# Fitting a nanobody to a monooxygenase

A methionine projects from a strand of the antibiotic biosynthesis monooxygenase of Chelatococcus asaccharovorans, beside a greasy patch of helices. Our starting nanobody reaches this site mainly through CDR2 and CDR3.

Target sequence: MTGIIEIVHFRLTSGSSEEDFLEEAKKASRFLQSCQGFVRRHLSKGGDGAWIDHVEWTDMEAARAAADALMKAPSLAAFIAAIDASSAVMAHNRLMLMAE

Starting nanobody: DVQLVESGGGLVNPGGSLRLSCAASGRTSSTSAMGWFRQAPGKEREFVVAILGGWLKLDAVSLEGRFTISRDNAKNTVYLQINSLRPEDTAVYYCASNSWEGTFRMSDLGDYAYWGQGTLVTVSS

Folding the sequences together gives this model.
């Protein structure tokens, strides 16, 4: 089966700086890169200040396992705290077509 | 499928505290989020607090931080700690969860796939 695309749309909390958030996001990338089934990540920001974190996994079990491991990674607490939880929308889509 | 069973409701005095439990069984690895909603008599069910993926927490701003969610993965149980109880907190409290499939927003009642039967909390006036 083709992979899974994990998408999270969010805004930062009002006290978060973009520069500080990006440093924490880099830590999250290093963590995710060590997870079984990680394929790639794109973190982007729109002109209106909304962010999209797009992560490709080999399958849904890999995505779930990574989320469980992230919960247990205290070094990522600042990354999580920067996310405005009330703005967060998450989806897991099957990857149906990829062109590079 | 996932089955959710709430417990811990009862009669409490204003200013008191109460901890509700929600035990999950069945295909619990299929759930990505757990939350609590409540429904007062004559009112619509409203969002209280949730935790997404075990790591991202949201509580309703109107509840002023008096409601806290926590999770014990070893027991497949989430808890709702309610502090500084007020008569307006009287309601049936429902535990809810979603599956990993589909789009999910923590405060959107329509995004939750599984629901418990509810547990009644009555705050004396």
């Amino acid at each position: 089966m083709t992979g899974i695309i994990e998408i999270v749309h969010f805004r930062l909390t009002s006290g978060s700086s973009e520069e500080d958030f990006l440093e924490e996001a880099k830590k999250a990338s290093r963590f995710l890169q060590s997870c079984q089934g990680f394929v790639r990540r794109h973190l982007s920001k729109g002109g209106d200040g909304a962010w999209i974190d797009h992560v490709e996994w080999t399958d849904m079990e890999a995505a779930r396992a990574a989320a469980d491991a992230l919960m247990k990674a205290p070094s990522l607490a600042a990354f999580i705290a920067a996310i405005d939880a009330s703005s967060a929308v998450m989806a897991h889509n099957r990857l149906m077509l990829m062109a590079e | 499928d996932v089955q959710l069973v709430e417990s811990g409701g009862g009669l409490v005095n204003p200013g008191g505290s109460l901890r509700l439990s929600c035990a999950a069984s069945g295909r619990t690895s299929s759930t990505s989020a757990m939350g609590w909603f409540r429904q007062a008599p004559g009112k619509e069910r409203e969002f209280v607090v949730a935790i997404l993926g075990g790591w991202l927490k949201l509580d309703a701003v109107s509840l002023e931080g008096r409601f806290t969610i926590s999770r014990d993965n070893a027991k497949n149980t989430v808890y709702l700690q309610i502090n500084s109880l007020r008569p307006e907190d009287t309601a049936v409290y429902y535990c809810a969860s979603n599956s990993w499939e589909g789009t999910f927003r923590m405060s959107d009642l329509g995004d939750y796939a599984y629901w418990g039967q509810g547990t009644l909390v009555t705050v004396s006036s």

Every structure here is predicted, and every effect on binding is computed from those structures, not measured. Numbering is sequential along each chain, not by an antibody scheme. Swaps are always in the nanobody, and each design is compared with the current lead, initially the starting sequence.

## 1. G102A

Problem: Gly102 in CDR3 brushes the target's Met90, Ala91 and His92. What does adding a methyl group do?

Solution: The swap is predicted to be neutral, so the lead stays. Alanine still grazes Met90 and Ala91, apparently burying little new surface.

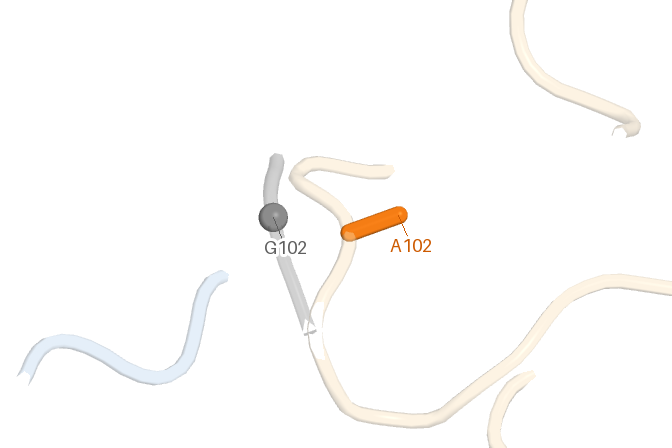
G102A, with no target residue near enough to draw; close-ups show old side chains in gray, new ones in orange and target residues in blue. These views use one predicted model apiece and draw its polar contacts as dashes; the text goes by what most predictions agree on, which may be fewer bonds.

## 2. L58Q/R105F

Problem: Leu58 in CDR2 rests on the target's Ala85 and Ser86, while Arg105 in CDR3 skims Ser86 through Val89. How do an amide and an aromatic ring fare?

Solution: The design scores far below the current lead and is dropped. No reliable pose emerges, and neither swap can be blamed individually.

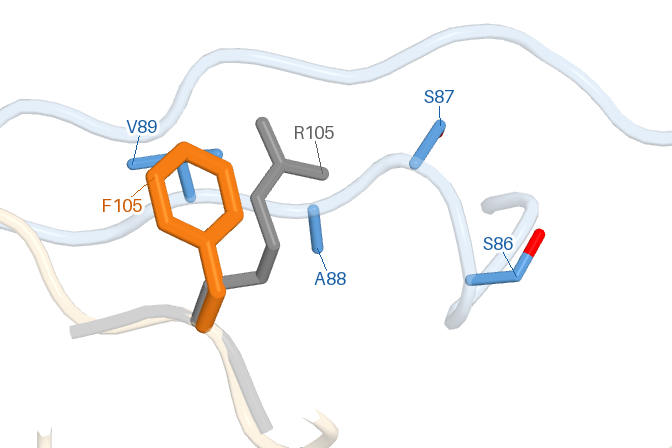
R105F laid onto the earlier pose, with target residues Ser86 through Val89.

## 3. G54T

Problem: Gly54 in CDR2 lightly touches the target's Met71. What happens with threonine?

Solution: Predicted binding is essentially unchanged, as is the lead. Threonine also only grazes Met71, while the nanobody's Trp55 and Leu56 lose the target's Leu70 and Ile83, respectively, at little apparent cost.

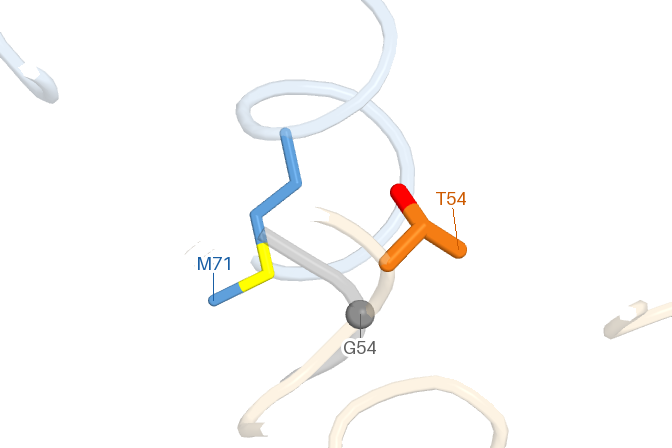
G54T beside the target's Met71.

## 4. L56I/G102Y

Problem: Leu56 in CDR2 lies against the target's Ile83 and Ala85, and Gly102 skirts its strand. What follows from moving a branch and adding a ring?

Solution: The pair is predicted to be tolerated, without displacing the lead. Ile56 keeps only Ala85, and Tyr102 just brushes Met90. The nanobody's Trp55 gains the target's Phe79, and Trp100 trades Arg64 for Ile4, so gains and losses may cancel.

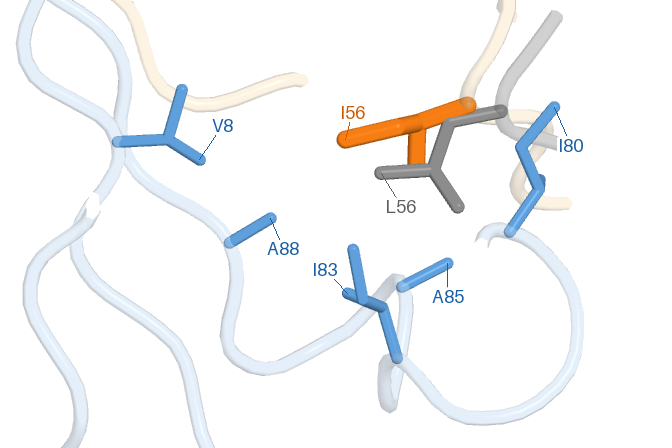
L56I among the target's Val8, Ile80, Ile83, Ala85 and Ala88.

## 5. W100Y

Problem: Trp100 in CDR3 covers the target's Met60, Arg64, Ala67 and His92. How does a smaller aromatic compare?

Solution: It is computed to be neutral and is not kept. Tyrosine retains Met60 and His92, suggesting that these contacts matter more than the others.

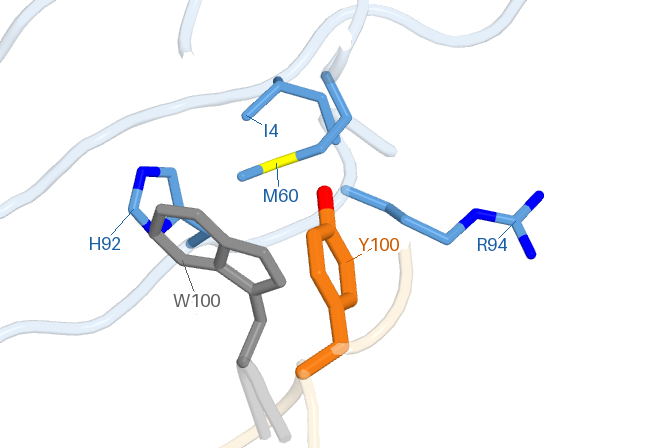
W100Y, the old binder laid onto the new pose, with the target's Ile4, Met60, His92 and Arg94.

## 6. M106P

Problem: Met106 in CDR3 leans on the target's Ala85. What does proline do here?

Solution: Predicted binding is improved, making this the current lead. Proline merely grazes Ala88, but the nanobody's Ser32 now packs against and hydrogen-bonds to the target's His92, and Trp55 reaches Val8, although Trp100 loses Arg64. Proline restricts the backbone and may settle the loop into a better fit.

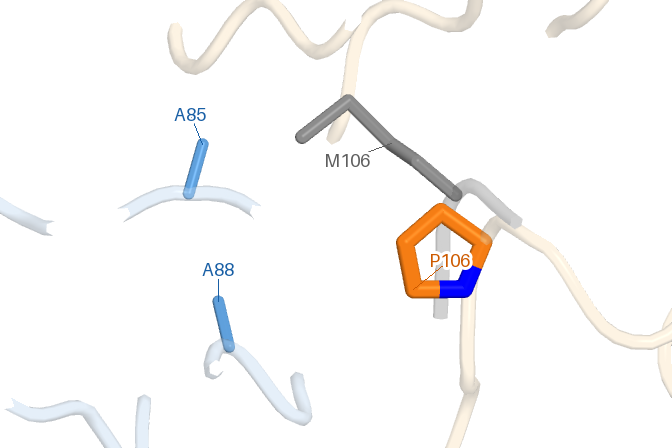
M106P near the target's Ala85 and Ala88.

## 7. L52F

Problem: Leu52 in CDR2 sits against the target's Met90. What is the effect of a larger hydrophobe?

Solution: The swap is computed to be unfavorable and is discarded. Phenylalanine keeps Met90 and adds Ala88, and the nanobody's Ile51 gains Met71. However, Ser32 loses the target's His92 and Leu56 loses Ala85, so the ring may shift the surrounding fit.

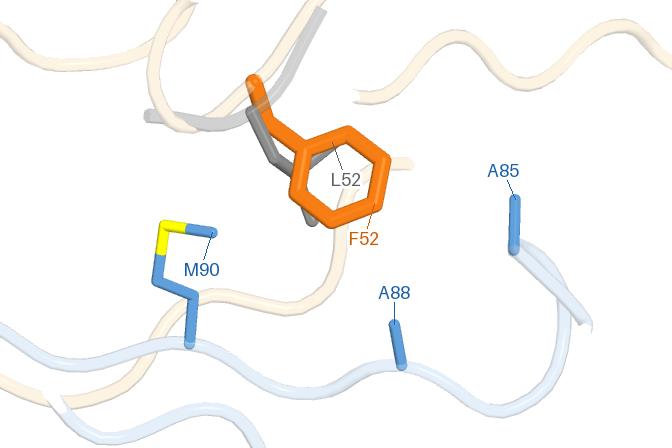
L52F with the target's Ala85, Ala88 and Met90.

## 8. L52V/G54R

Problem: Leu52 contacts the target's Met90, and Gly54 now skims Ala67 and Met71. What if the first shrinks and the second becomes long and positive?

Solution: Predicted binding is greatly reduced, so the lead stands. The model finds no convincing pose; poorer packing, crowding or both could be responsible.

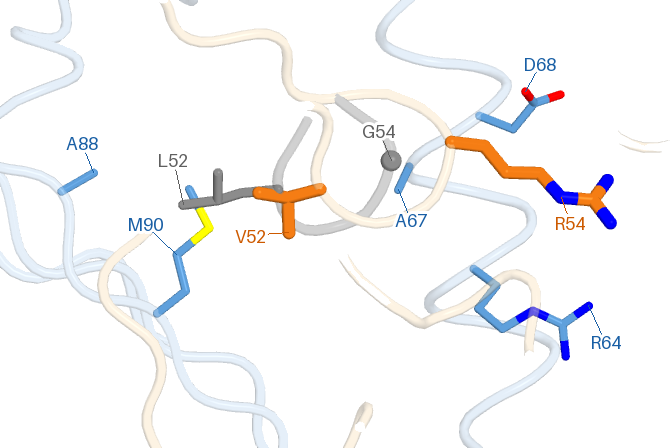
L52V/G54R with the target's Arg64, Ala67, Asp68, Ala88 and Met90.

## 9. G54V

Problem: Gly54 faces the target helix bearing Ala67 and Met71. How does valine fare?

Solution: It is predicted to be severely damaging and is dropped. No dependable pose remains. Similarly sized threonine was tolerated before M106P, so bulk alone is an incomplete explanation; the fit may have tightened since.

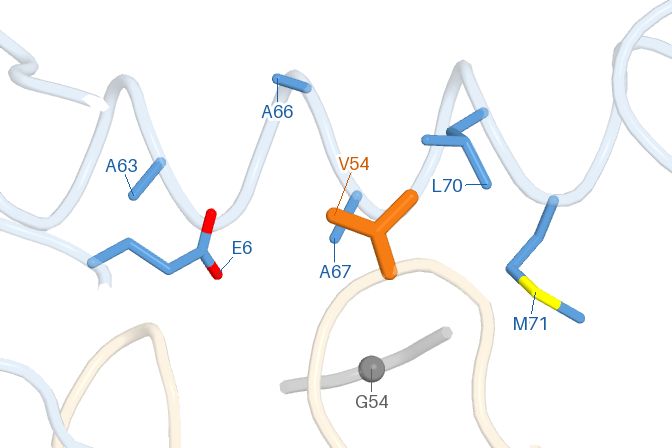
G54V laid onto the earlier pose, with the target's Glu6, Ala63, Ala66, Ala67, Leu70 and Met71.

## 10. G54D

Problem: Gly54 makes only glancing contact with the target's Ala67 and Met71. What about a short acidic side chain?

Solution: This design scores far below the current lead, which stays. Its placement is uncertain. The target's Asp68 could repel aspartate, but valine's similar result suggests that this lead depends on glycine's compactness or backbone freedom.

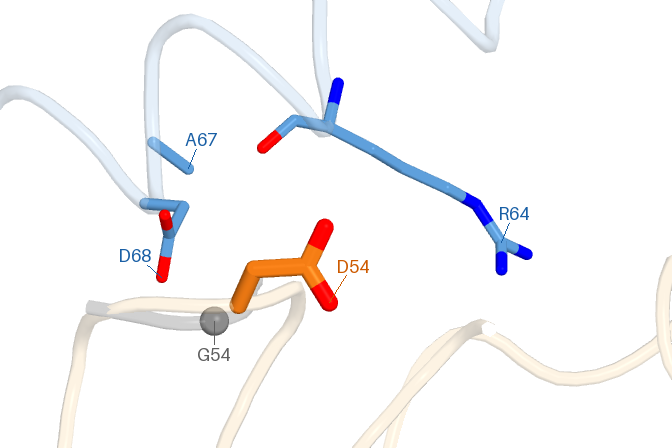
G54D near the target's Arg64, Ala67 and Asp68.

## 11. S32H

Problem: Ser32 in CDR1 nestles against the target's His92 and hydrogen-bonds to it. What changes with a second histidine?

Solution: The swap is predicted to be strongly deleterious and is rejected. No trustworthy pose is found. Histidine can form hydrogen bonds, but its ring may not fit serine's space.

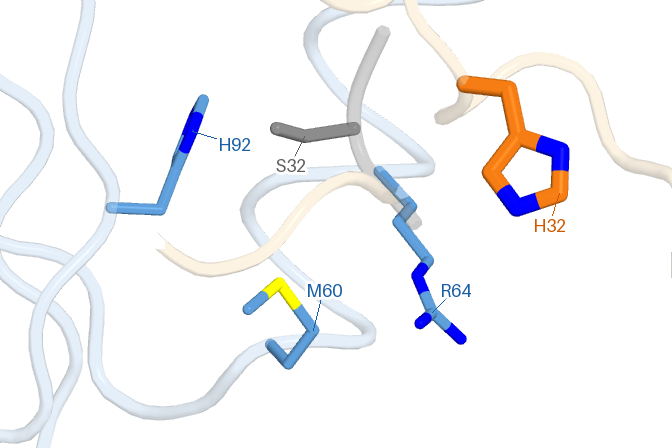
S32H with the target's Met60, Arg64 and His92.

## 12. W55D/G102P

Problem: Trp55 in CDR2 packs among the target's Val8, Ala67, Leu70, Met71, Ile80, Ile83 and Met90, while Gly102 skims Met90 through Asn93. How do aspartate and proline compare?

Solution: Predicted binding is sharply reduced, and the lead remains. The complex has no credible pose. A charge in that greasy pocket is probably costly, but proline could also distort CDR3, and the effects cannot be separated.

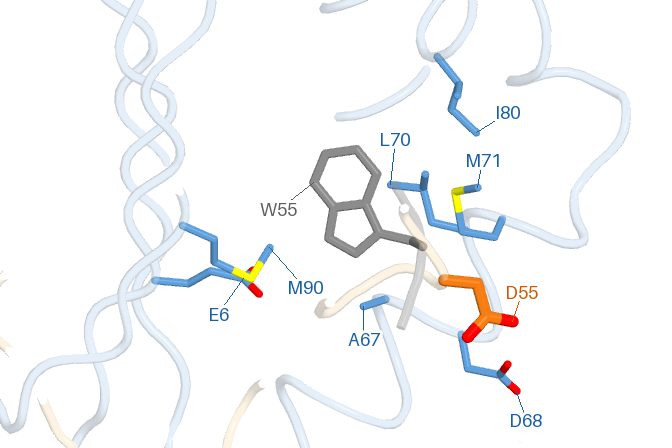
W55D with the target's Glu6, Ala67, Asp68, Leu70, Met71, Ile80 and Met90.

## 13. S99R

Problem: Ser99 in CDR3 has no consistent contact with the target. What does arginine do there?

Solution: The swap is predicted to be beneficial and joins M106P in the current lead. Arginine makes no lasting contact either, so its effect is probably indirect. The nanobody's Ser29 backbone hydrogen-bonds to the target's Arg64, Leu56 gains Met90, and Glu101 packs against Arg94. Framework Arg71 no longer crowds the like-charged target Arg64, though Ser32 lets go of His92.

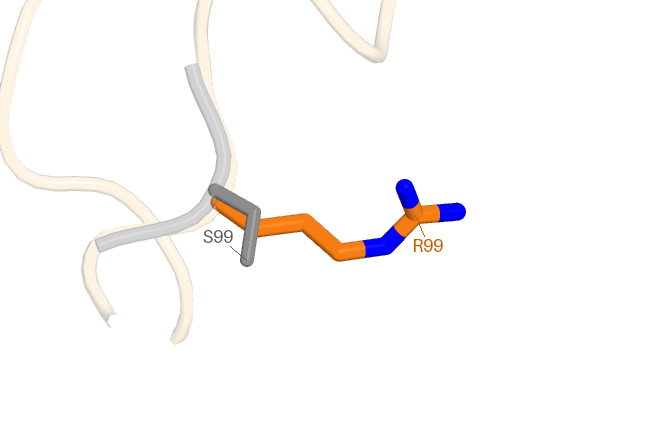
S99R, with no target residue close enough to draw.

## 14. T103V

Problem: Thr103 in CDR3 grazes the target's Val89, Met90 and Ala91. What happens when its hydroxyl becomes a methyl?

Solution: Alone, the swap is computed to be highly unfavorable, and the lead holds. No reliable pose is obtained, and threonine's light contacts do not explain why.

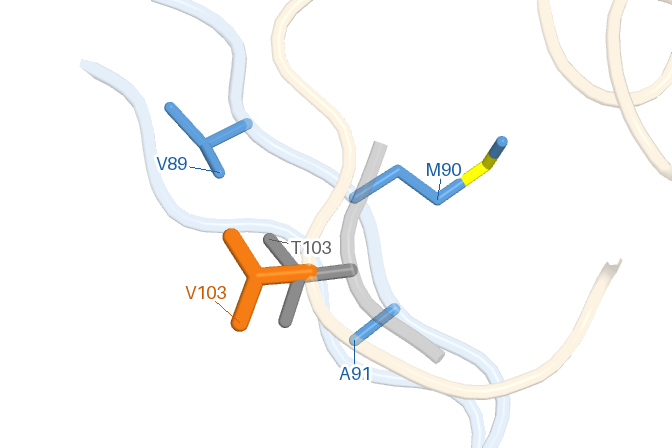
T103V beside the target's Val89, Met90 and Ala91.

## 15. L52V

Problem: Leu52 still rests on the target's Met90. How does valine do by itself?

Solution: The design scores far below the current lead and is set aside. Valine still contacts Met90, but the nanobody's Leu56 no longer does. With phenylalanine also unfavorable, leucine's particular size and shape seem to matter.

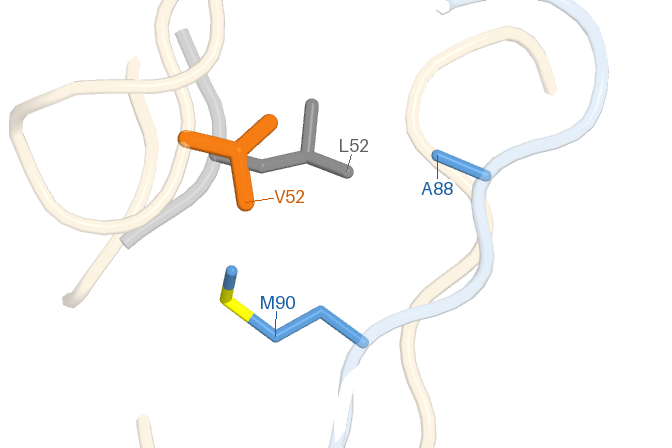
L52V with the target's Ala88 and Met90.

## 16. L56E/L58N

Problem: Leu56 covers the target's Ile83, Ala85 and Met90, and Leu58 meets Ala85 and Ser86. What if both become polar?

Solution: The pair is predicted to be very damaging and is not kept. No convincing pose results. Glutamate is a poor chemical match for that nonpolar surface, though asparagine may share the blame.

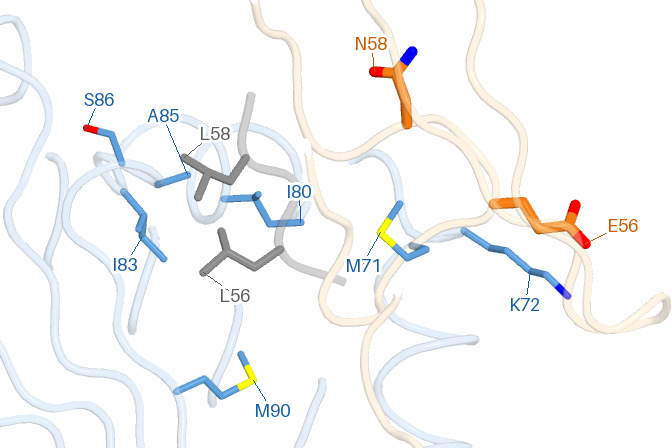
L56E/L58N laid onto the earlier pose, with target residues including Ile83, Ala85, Ser86 and Met90.

## 17. L58Q/T103V

Problem: Leu58 lies on the target's Ala85 and Ser86, and Thr103 brushes Val89 through Ala91. How do glutamine and valine fare together?

Solution: The combination is predicted to be advantageous and becomes the current lead. Gln58 preserves leucine's packing and hydrogen-bonds to the backbone of the target's Ala85 and Ala88. Val103 packs against Ala91, and framework Asn73 gains Asp68, while Leu56 loses Ile83 and Arg105 loses Val89.

This design differs from design 14 only by L58Q, so glutamine makes the difference here, plausibly through its hydrogen bonds. Whether valine helps is unknown, and L58Q scored poorly alongside R105F on the starting sequence.

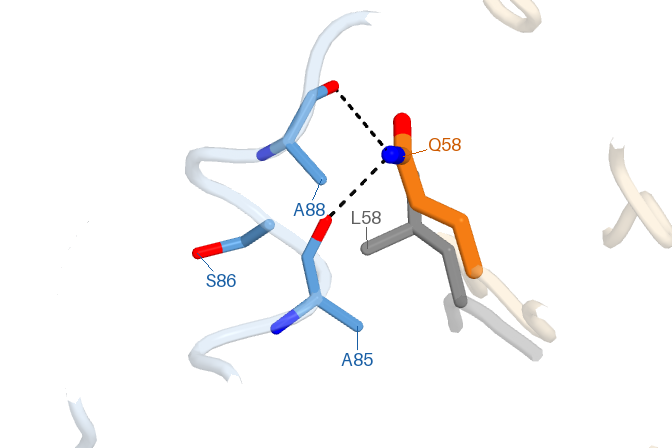
L58Q with the target's Ala85, Ser86 and Ala88.

## What this target wants

The best design carries L58Q/S99R/T103V/M106P and scores far above the start, with a confidently predicted interface.

Final nanobody: DVQLVESGGGLVNPGGSLRLSCAASGRTSSTSAMGWFRQAPGKEREFVVAILGGWLKQDAVSLEGRFTISRDNAKNTVYLQINSLRPEDTAVYYCASNRWEGVFRPSDLGDYAYWGQGTLVTVSS

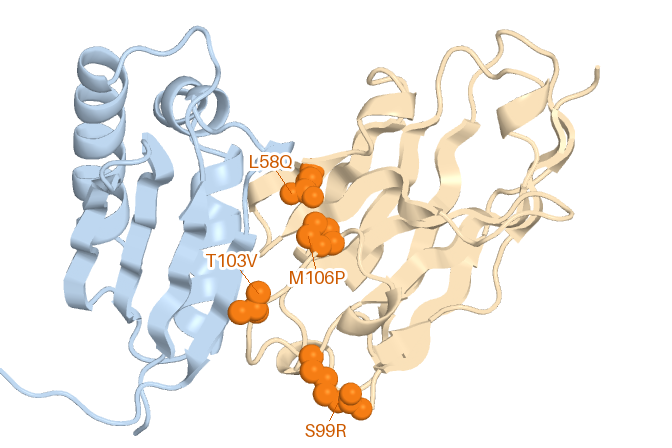
The final complex, with the target pale blue, the nanobody pale orange and changed side chains as orange spheres.

The predictions favor a hydrophobic CDR2 center. Leu52 and Leu56 hold the target's Met90, while Trp55 fills the pocket around Val8, Met71 and Ile83 and hydrogen-bonds to Glu6. At the rim, Gln58 supplies an amide that reaches the target's backbone.

In CDR3, they favor an aromatic at position 100 against the target's Met60 and His92, with Arg99 and Pro106 probably shaping the loop. The backbones of Gly102 and Phe104 hydrogen-bond to those of the target's His92 and Met90. Around the edge, Glu101 forms a salt bridge with the target's Arg94, framework Arg71 and Asn73 engage Asp68, and the backbones of Ser29 and Thr31 hydrogen-bond to Arg64.

The predictions argue against resizing Leu52, replacing Gly54 once Pro106 is present, putting histidine at 32, or introducing Val103 without Gln58. Acidic residues at 55 and 56 also look risky, although each was tried only alongside another swap.